The target is a bacterial Hpt domain protein.

Target sequence: MSEAVVEQIDSSLAELMDRFFSNFAKDLVKMQVVLETRDYENLSRLGHTVKGTGYGYGFRGLGDLGSKLEKAAKDADQKSCQQLINKIEWYLANVHVEFVNE

Starting nanobody, numbered sequentially along the chain: QVQLQQSGGGLVQAGGSLRLSCAASGRTSSIYKTGWFRQAPGKEREFVGGIRVNAGITTYADSVRGRFTISRDDAKATVYLQMNSLKPEDTAVYYCATSTSFKSLGSFTADDIWGQGTQVTVSS

In silico complex, binder last:
Amino acid sequence: MSEAVVEQIDSSLAELMDRFFSNFAKDLVKMQVVLETRDYENLSRLGHTVKGTGYGYGFRGLGDLGSKLEKAAKDADQKSCQQLINKIEWYLANVHVEFVNE
Amino acid sequence: QVQLQQSGGGLVQAGGSLRLSCAASGRTSSIYKTGWFRQAPGKEREFVGGIRVNAGITTYADSVRGRFTISRDDAKATVYLQMNSLKPEDTAVYYCATSTSFKSLGSFTADDIWGQGTQVTVSS
């Protein structure tokens, strides 16, 4: 994924975007900590939260990554979990938010 | 209504370190991202790295990853570029820019607010 990811987000959510990014930055730190301690149950719950919040805001790419992290954590697949956490970090830096009225 | 003041450049030997500062004043609460760019003589301006200011999410160009670090001081509304393991190829005028947009960290336009530029020269 070398290109920016464009997400079309309801303009009513514009005031929440700064908080959205700040909250997920905190979740990234938690994900990394729980992976390092091999706490796959908590990592699966974090993946589930990323999935639900991502889809709920309309960040489809983030929702997809959260779903994959939840599954990889249930399988205790450390390599996949680390790669997915890295992809979530990349996504949050490189997502291109476009506001729409729909 | 936002002004940027850059500082911290200069001459340094290869392998050395410098820290650049990008201090914002005015209505700074609407700044959502800050980016660093550089331009060597005869070359196009290139992205160095950026930060989502309040979230602390950063990204870096591949040429500087692992050597440069972006941080912030919320109390001073200032973003820093810590440059370690400097190479002669890092010689350039460095610019910071701020934006009110939620586009990607490398996405800045001429209509965003740009600092005045700071010369960094790395000698062998």

The structures and binding outcomes described here are all computed, not measured.

The first candidate carries T100S in the binder's CDR3, where T100 makes no lasting contact with the target. In this variant, the binder's predicted hold on the target is stronger. S100 also stays clear of the target, so contacts do not explain the gain. T100S is carried forward into the running best.

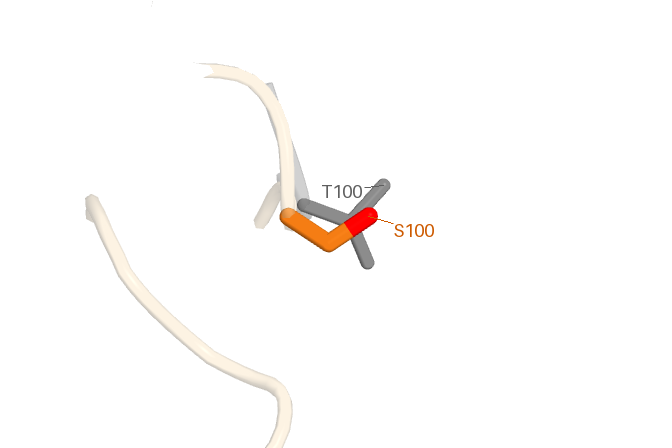
T100S, with no target residue near enough to draw; close-ups show old side chains in gray, new ones in orange and target residues in blue. These views use one predicted model apiece and draw its polar contacts as dashes; the discussion ignores those that don't recur across predictions.

F102Y adds a hydroxyl to a CDR3 ring that rests against the target's M17, D18, F21, V97 and F99, while its backbone hydrogen-bonds to that of V97. For this binder, F102Y is predicted to hinder binding greatly. Y102 keeps those contacts and adds a hydrogen bond to D18. That bond may not repay the cost of burying a polar group in a mostly hydrophobic site.

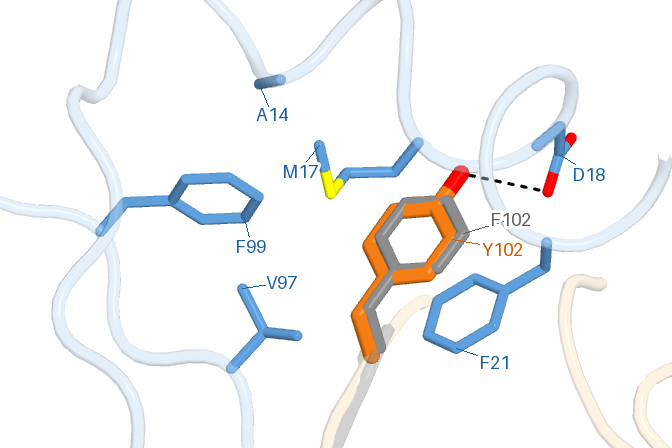
F102Y beside target A14, M17, D18, F21, V97 and F99.

L105V shortens a CDR3 residue that touches target A93 and shares a backbone hydrogen bond with it. In simulations of the complex, the variant is predicted to bind far less favorably than the running best. The binder docks differently, with V105 touching target D18 and bonding to it through the backbone. Valine branches close to the main chain and may not support the original fit against A93.

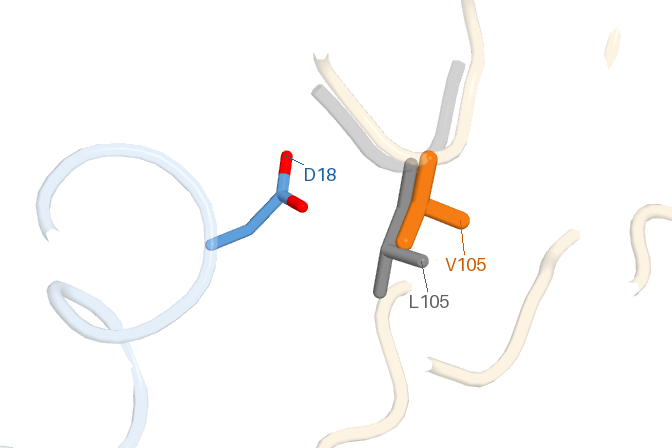
L105V near target D18, with the old binder laid onto the new pose.

S104F puts an aromatic ring in CDR3, where serine lies against target N94 and forms a backbone hydrogen bond with V95. The binder bearing S104F is predicted to stick far worse than the running best. No reliable pose emerges, perhaps because the ring has no room where the two backbones meet.

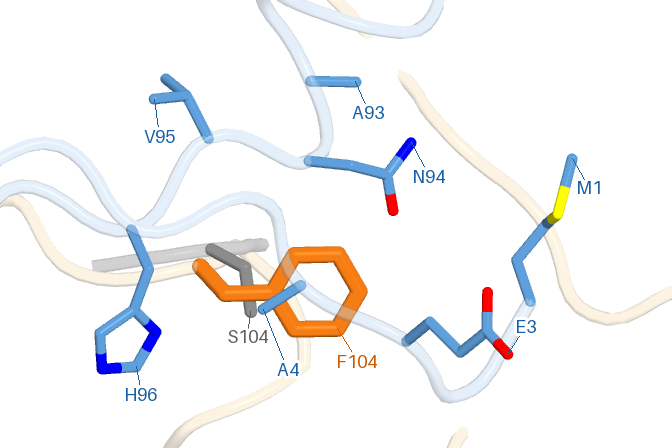
S104F laid onto the earlier design's pose, near target A93, N94, V95 and H96.

The binder is next altered by S104Y, replacing the same serine beside target N94 and V95. Its predicted grip is thereby greatly loosened. Again the complex cannot be modelled with confidence. The hydroxyl does not rescue the ring, which points to bulk as the problem.

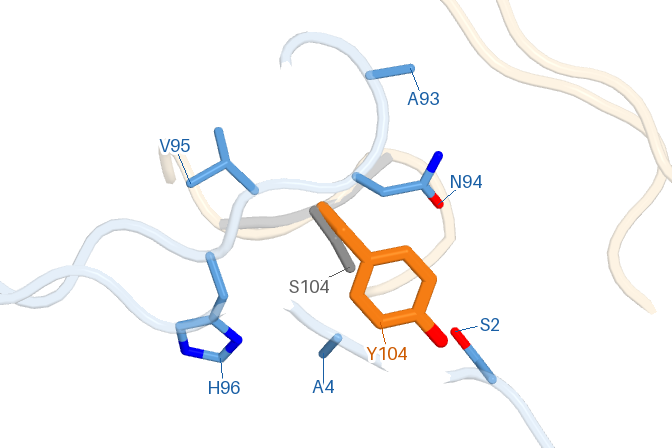
S104Y near target A93, N94, V95 and H96.

S104G removes the side chain that touches target N94. It would seem that this leaves predicted affinity higher. G104 gives up the N94 contact, keeps the backbone bond with V95 and makes another from its backbone to target H96. Glycine probably lets the loop settle closely against this stretch of the target. S104G joins T100S in the running best.

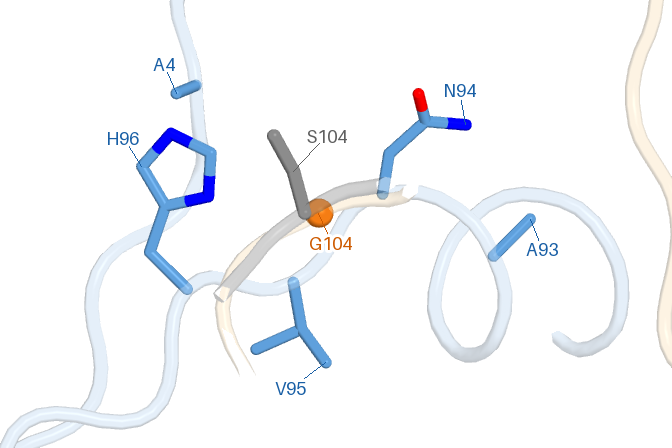
S104G near target A93, N94, V95 and H96.

F102N puts a small amide in place of the ring that meets target M17, D18, F21, V97 and F99. In this variant, the binder's predicted hold is much weaker. It has no dependable pose, likely because asparagine is too short and polar to cover that hydrophobic patch.

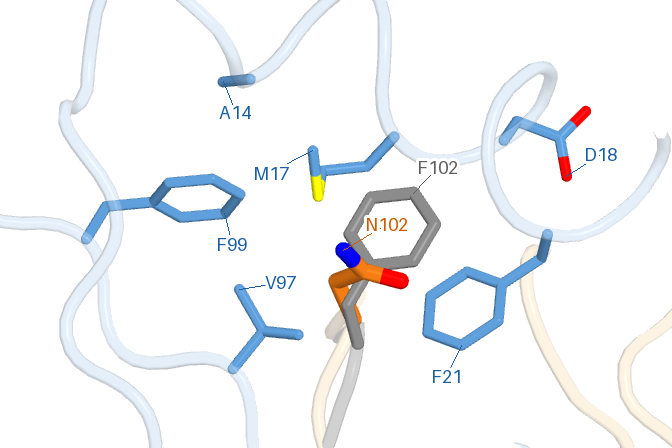
F102N laid onto the earlier design's pose, among target M17, D18, F21, V97 and F99.

R52F changes a CDR2 arginine that lies against target F21 and hydrogen-bonds to the backbone of L92, A93 and V95. This mutation is predicted to hinder binding severely, and the binder's placement becomes uncertain. Arginine can donate hydrogen bonds to exposed carbonyls at the end of a helix, as here around target L92 and A93. Phenylalanine cannot, which probably costs the binder an anchor.

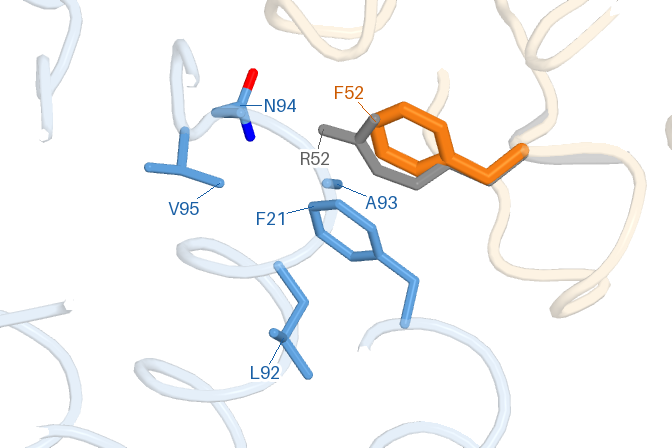
R52F laid onto the earlier design's pose, near target F21, L92, A93 and V95.

Y32P replaces a CDR1 tyrosine that leans on target D18. In simulations, the variant is predicted to bind less favorably than the running best. P32 only grazes D18. Proline probably lacks the reach to engage the aspartate, and it may also constrain the loop.

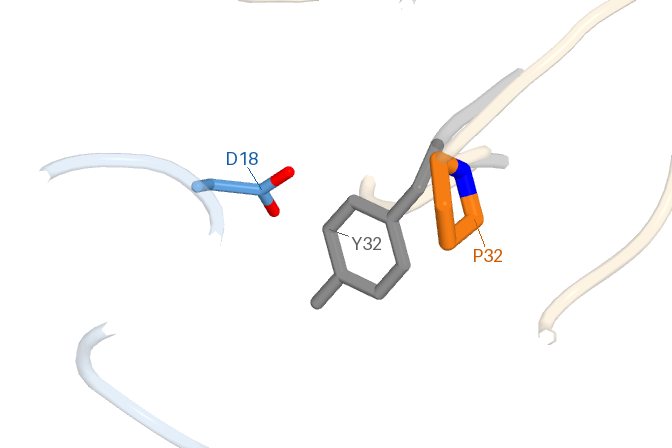
Y32P beside target D18.

The next candidate combines Y32H, at the CDR1 residue touching target D18, with K103N, at a CDR3 lysine resting against target H96. The binder bearing both is predicted to stick better than the running best. H32 hydrogen-bonds to D18, while N103 keeps the H96 contact and bonds to the backbone of target V97. Binder F102 loses its own backbone bond to V97. The new polar contacts plausibly outweigh that loss, though neither mutation can be credited alone. Both are carried forward.

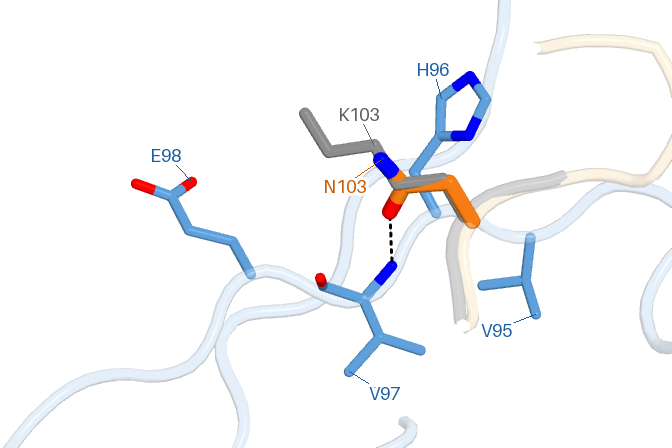
K103N near target V95, H96, V97 and E98.

The binder is then altered by F102W and G104T. F102 covers the patch around target M17, F21, V97 and F99, and the backbone of G104 bonds to target V95 and H96. The predicted grip is thereby loosened considerably. W102 keeps the same neighbors, and T104 touches and hydrogen-bonds to target N94 while retaining the V95 bond. However, its H96 bond is missing, as are those from binder H32 to D18 and binder N103 to V97. Added bulk at either position may shift the binder enough to break them.

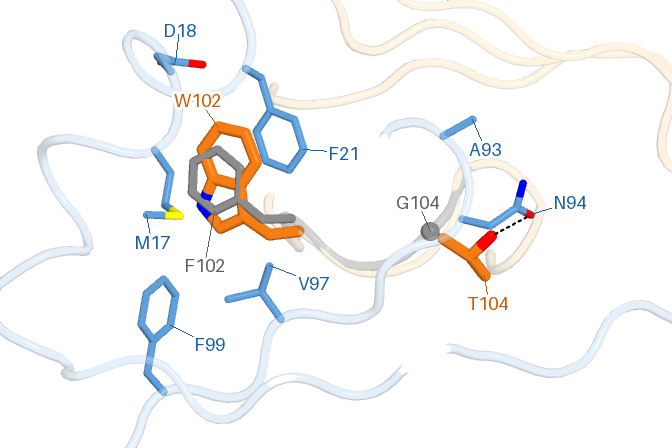
F102W and G104T near target M17, D18, F21, N94, V97 and F99.

I57F enlarges a CDR2 residue nestled against target F21, A25, L92 and A93, and G104D adds an acid beside target V95 and H96. Together they would seem to leave predicted affinity far lower. F57 also reaches target L28 and E89, and D104 touches target A4 and N94 while bonding to V95 and H96. Elsewhere, binder A55 leaves S22, T59 leaves A93, and N103 loses its bond to V97. The larger side chains may gain contacts by displacing their neighbors, but their effects cannot be separated.

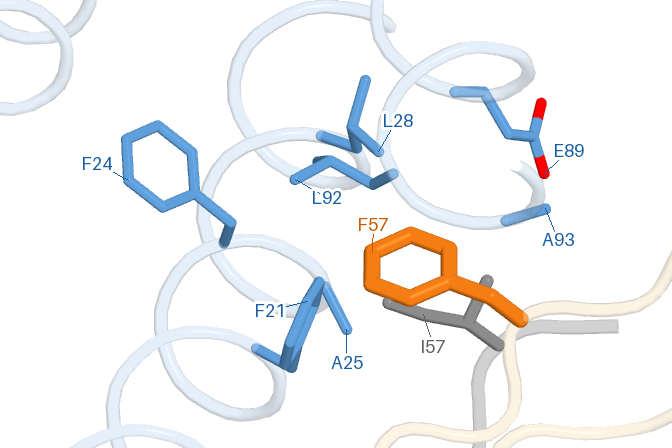
I57F near target F21, A25, L28, E89, L92 and A93.

R52A trims the arginine that touches target F21 and bonds to L92, A93 and V95, while G104E adds a long acid at the glycine bonded to V95 and H96. In this variant, the binder's predicted hold is far weaker, with no trustworthy pose. Either the missing arginine bonds or crowding at position 104 could be responsible.

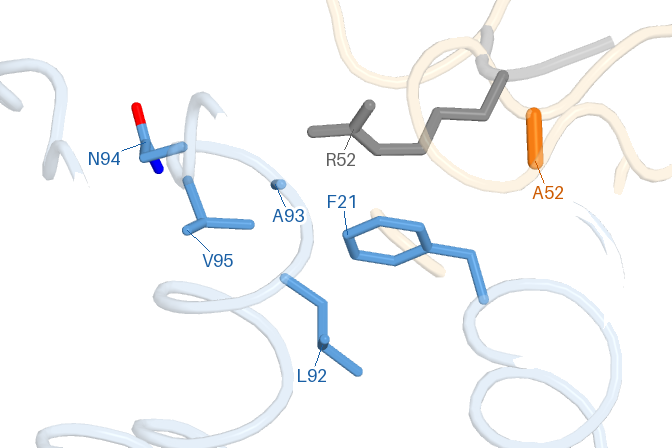
R52A near target F21, L92, A93 and V95.

F102M swaps the ring contacting target M17, D18, F21, V97 and F99 for a flexible nonpolar chain. For this binder, it is predicted to hinder binding strongly. M102 still meets M17, V97 and F99 but no longer D18 or F21. Hydrophobicity alone appears insufficient, and the site seems to favor the size and flat shape of phenylalanine.

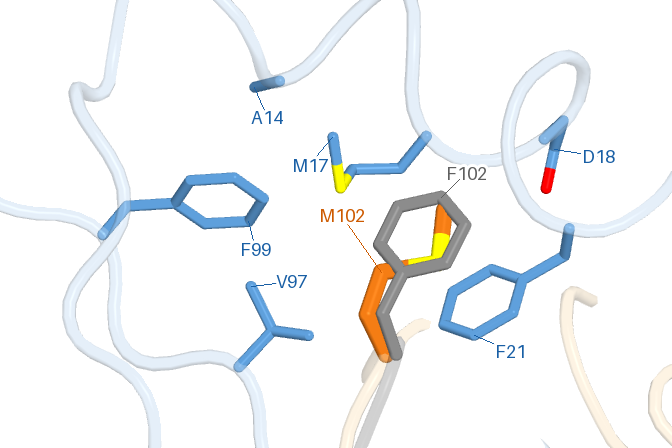
F102M among target M17, D18, F21, V97 and F99.

H32N replaces the histidine bonded to target D18, and I57L rearranges the side chain touching target F21, A25, L92 and A93. In simulations, this variant is expected to bind less favorably than the running best. N32 hardly reaches D18, and L57 loses F21 while keeping its other partners. The shorter reach of asparagine, the different branching of leucine, or both may account for the drop.

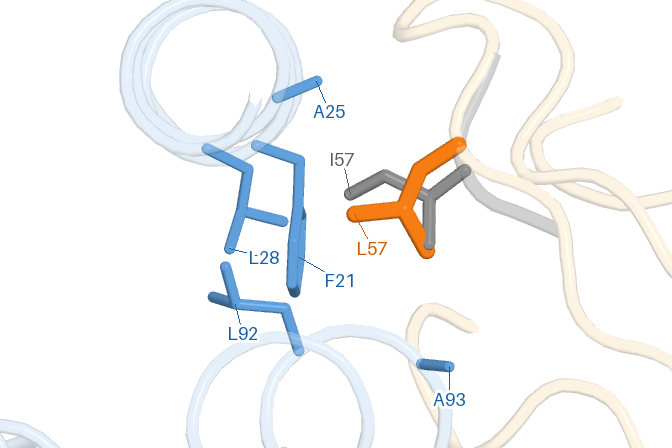
I57L near target F21, A25, L92 and A93.

R52A and F102M together replace the arginine bonded to target L92, A93 and V95 and the ring covering target M17, V97 and F99, both of which also touch F21. The binder bearing them is predicted to stick far worse than the running best, and no convincing pose is found. F102M is already costly alone, and losing the arginine probably removes another anchor.

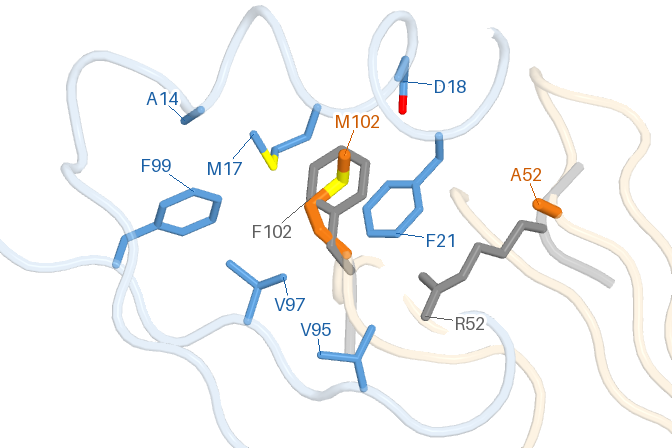
F102M and R52A near target M17, D18, F21, V95, V97 and F99.

The best design overall carries Y32H, T100S, K103N and S104G. It is predicted to bind far better than the starting nanobody, and its interface is modelled with confidence.

Final sequence: QVQLQQSGGGLVQAGGSLRLSCAASGRTSSIHKTGWFRQAPGKEREFVGGIRVNAGITTYADSVRGRFTISRDDAKATVYLQMNSLKPEDTAVYYCATSSSFNGLGSFTADDIWGQGTQVTVSS

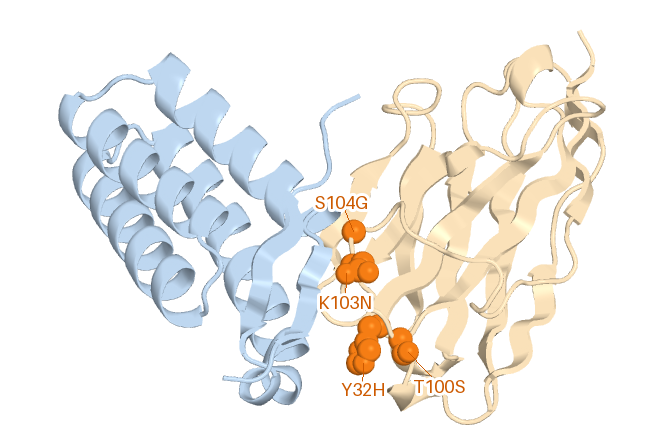
The final complex, with the target in pale blue, the binder in pale orange and side chains that differ from the start as orange spheres.

The predictions favor a binder that covers the hydrophobic surface around target F21 and hydrogen-bonds along the stretch from L92 to V97. Two binder residues appear central: phenylalanine at 102, against target M17, F21, V97 and F99, and arginine at 52, bonded to the target's backbone. Glycine at 104 and leucine at 105 suit the close backbone pairing with target V95 and A93. Isoleucine at 57 spans target F21, A25, L92 and A93, though its replacements appear only in double mutants.

Histidine at 32 and asparagine at 103 are favored as a pair, offering hydrogen bonds to target D18 and V97. Serine is preferred at 100 without touching the target. Binder N54, A55 and T59 contact the target too, but their alternatives are untested.

The predictions argue against polar or flexible substitutes for F102, loss of R52, bulky side chains at 104, valine at 105 and proline at 32. Extra contacts are no guarantee of better predicted binding, especially when they bury a polar group or come at the expense of existing bonds.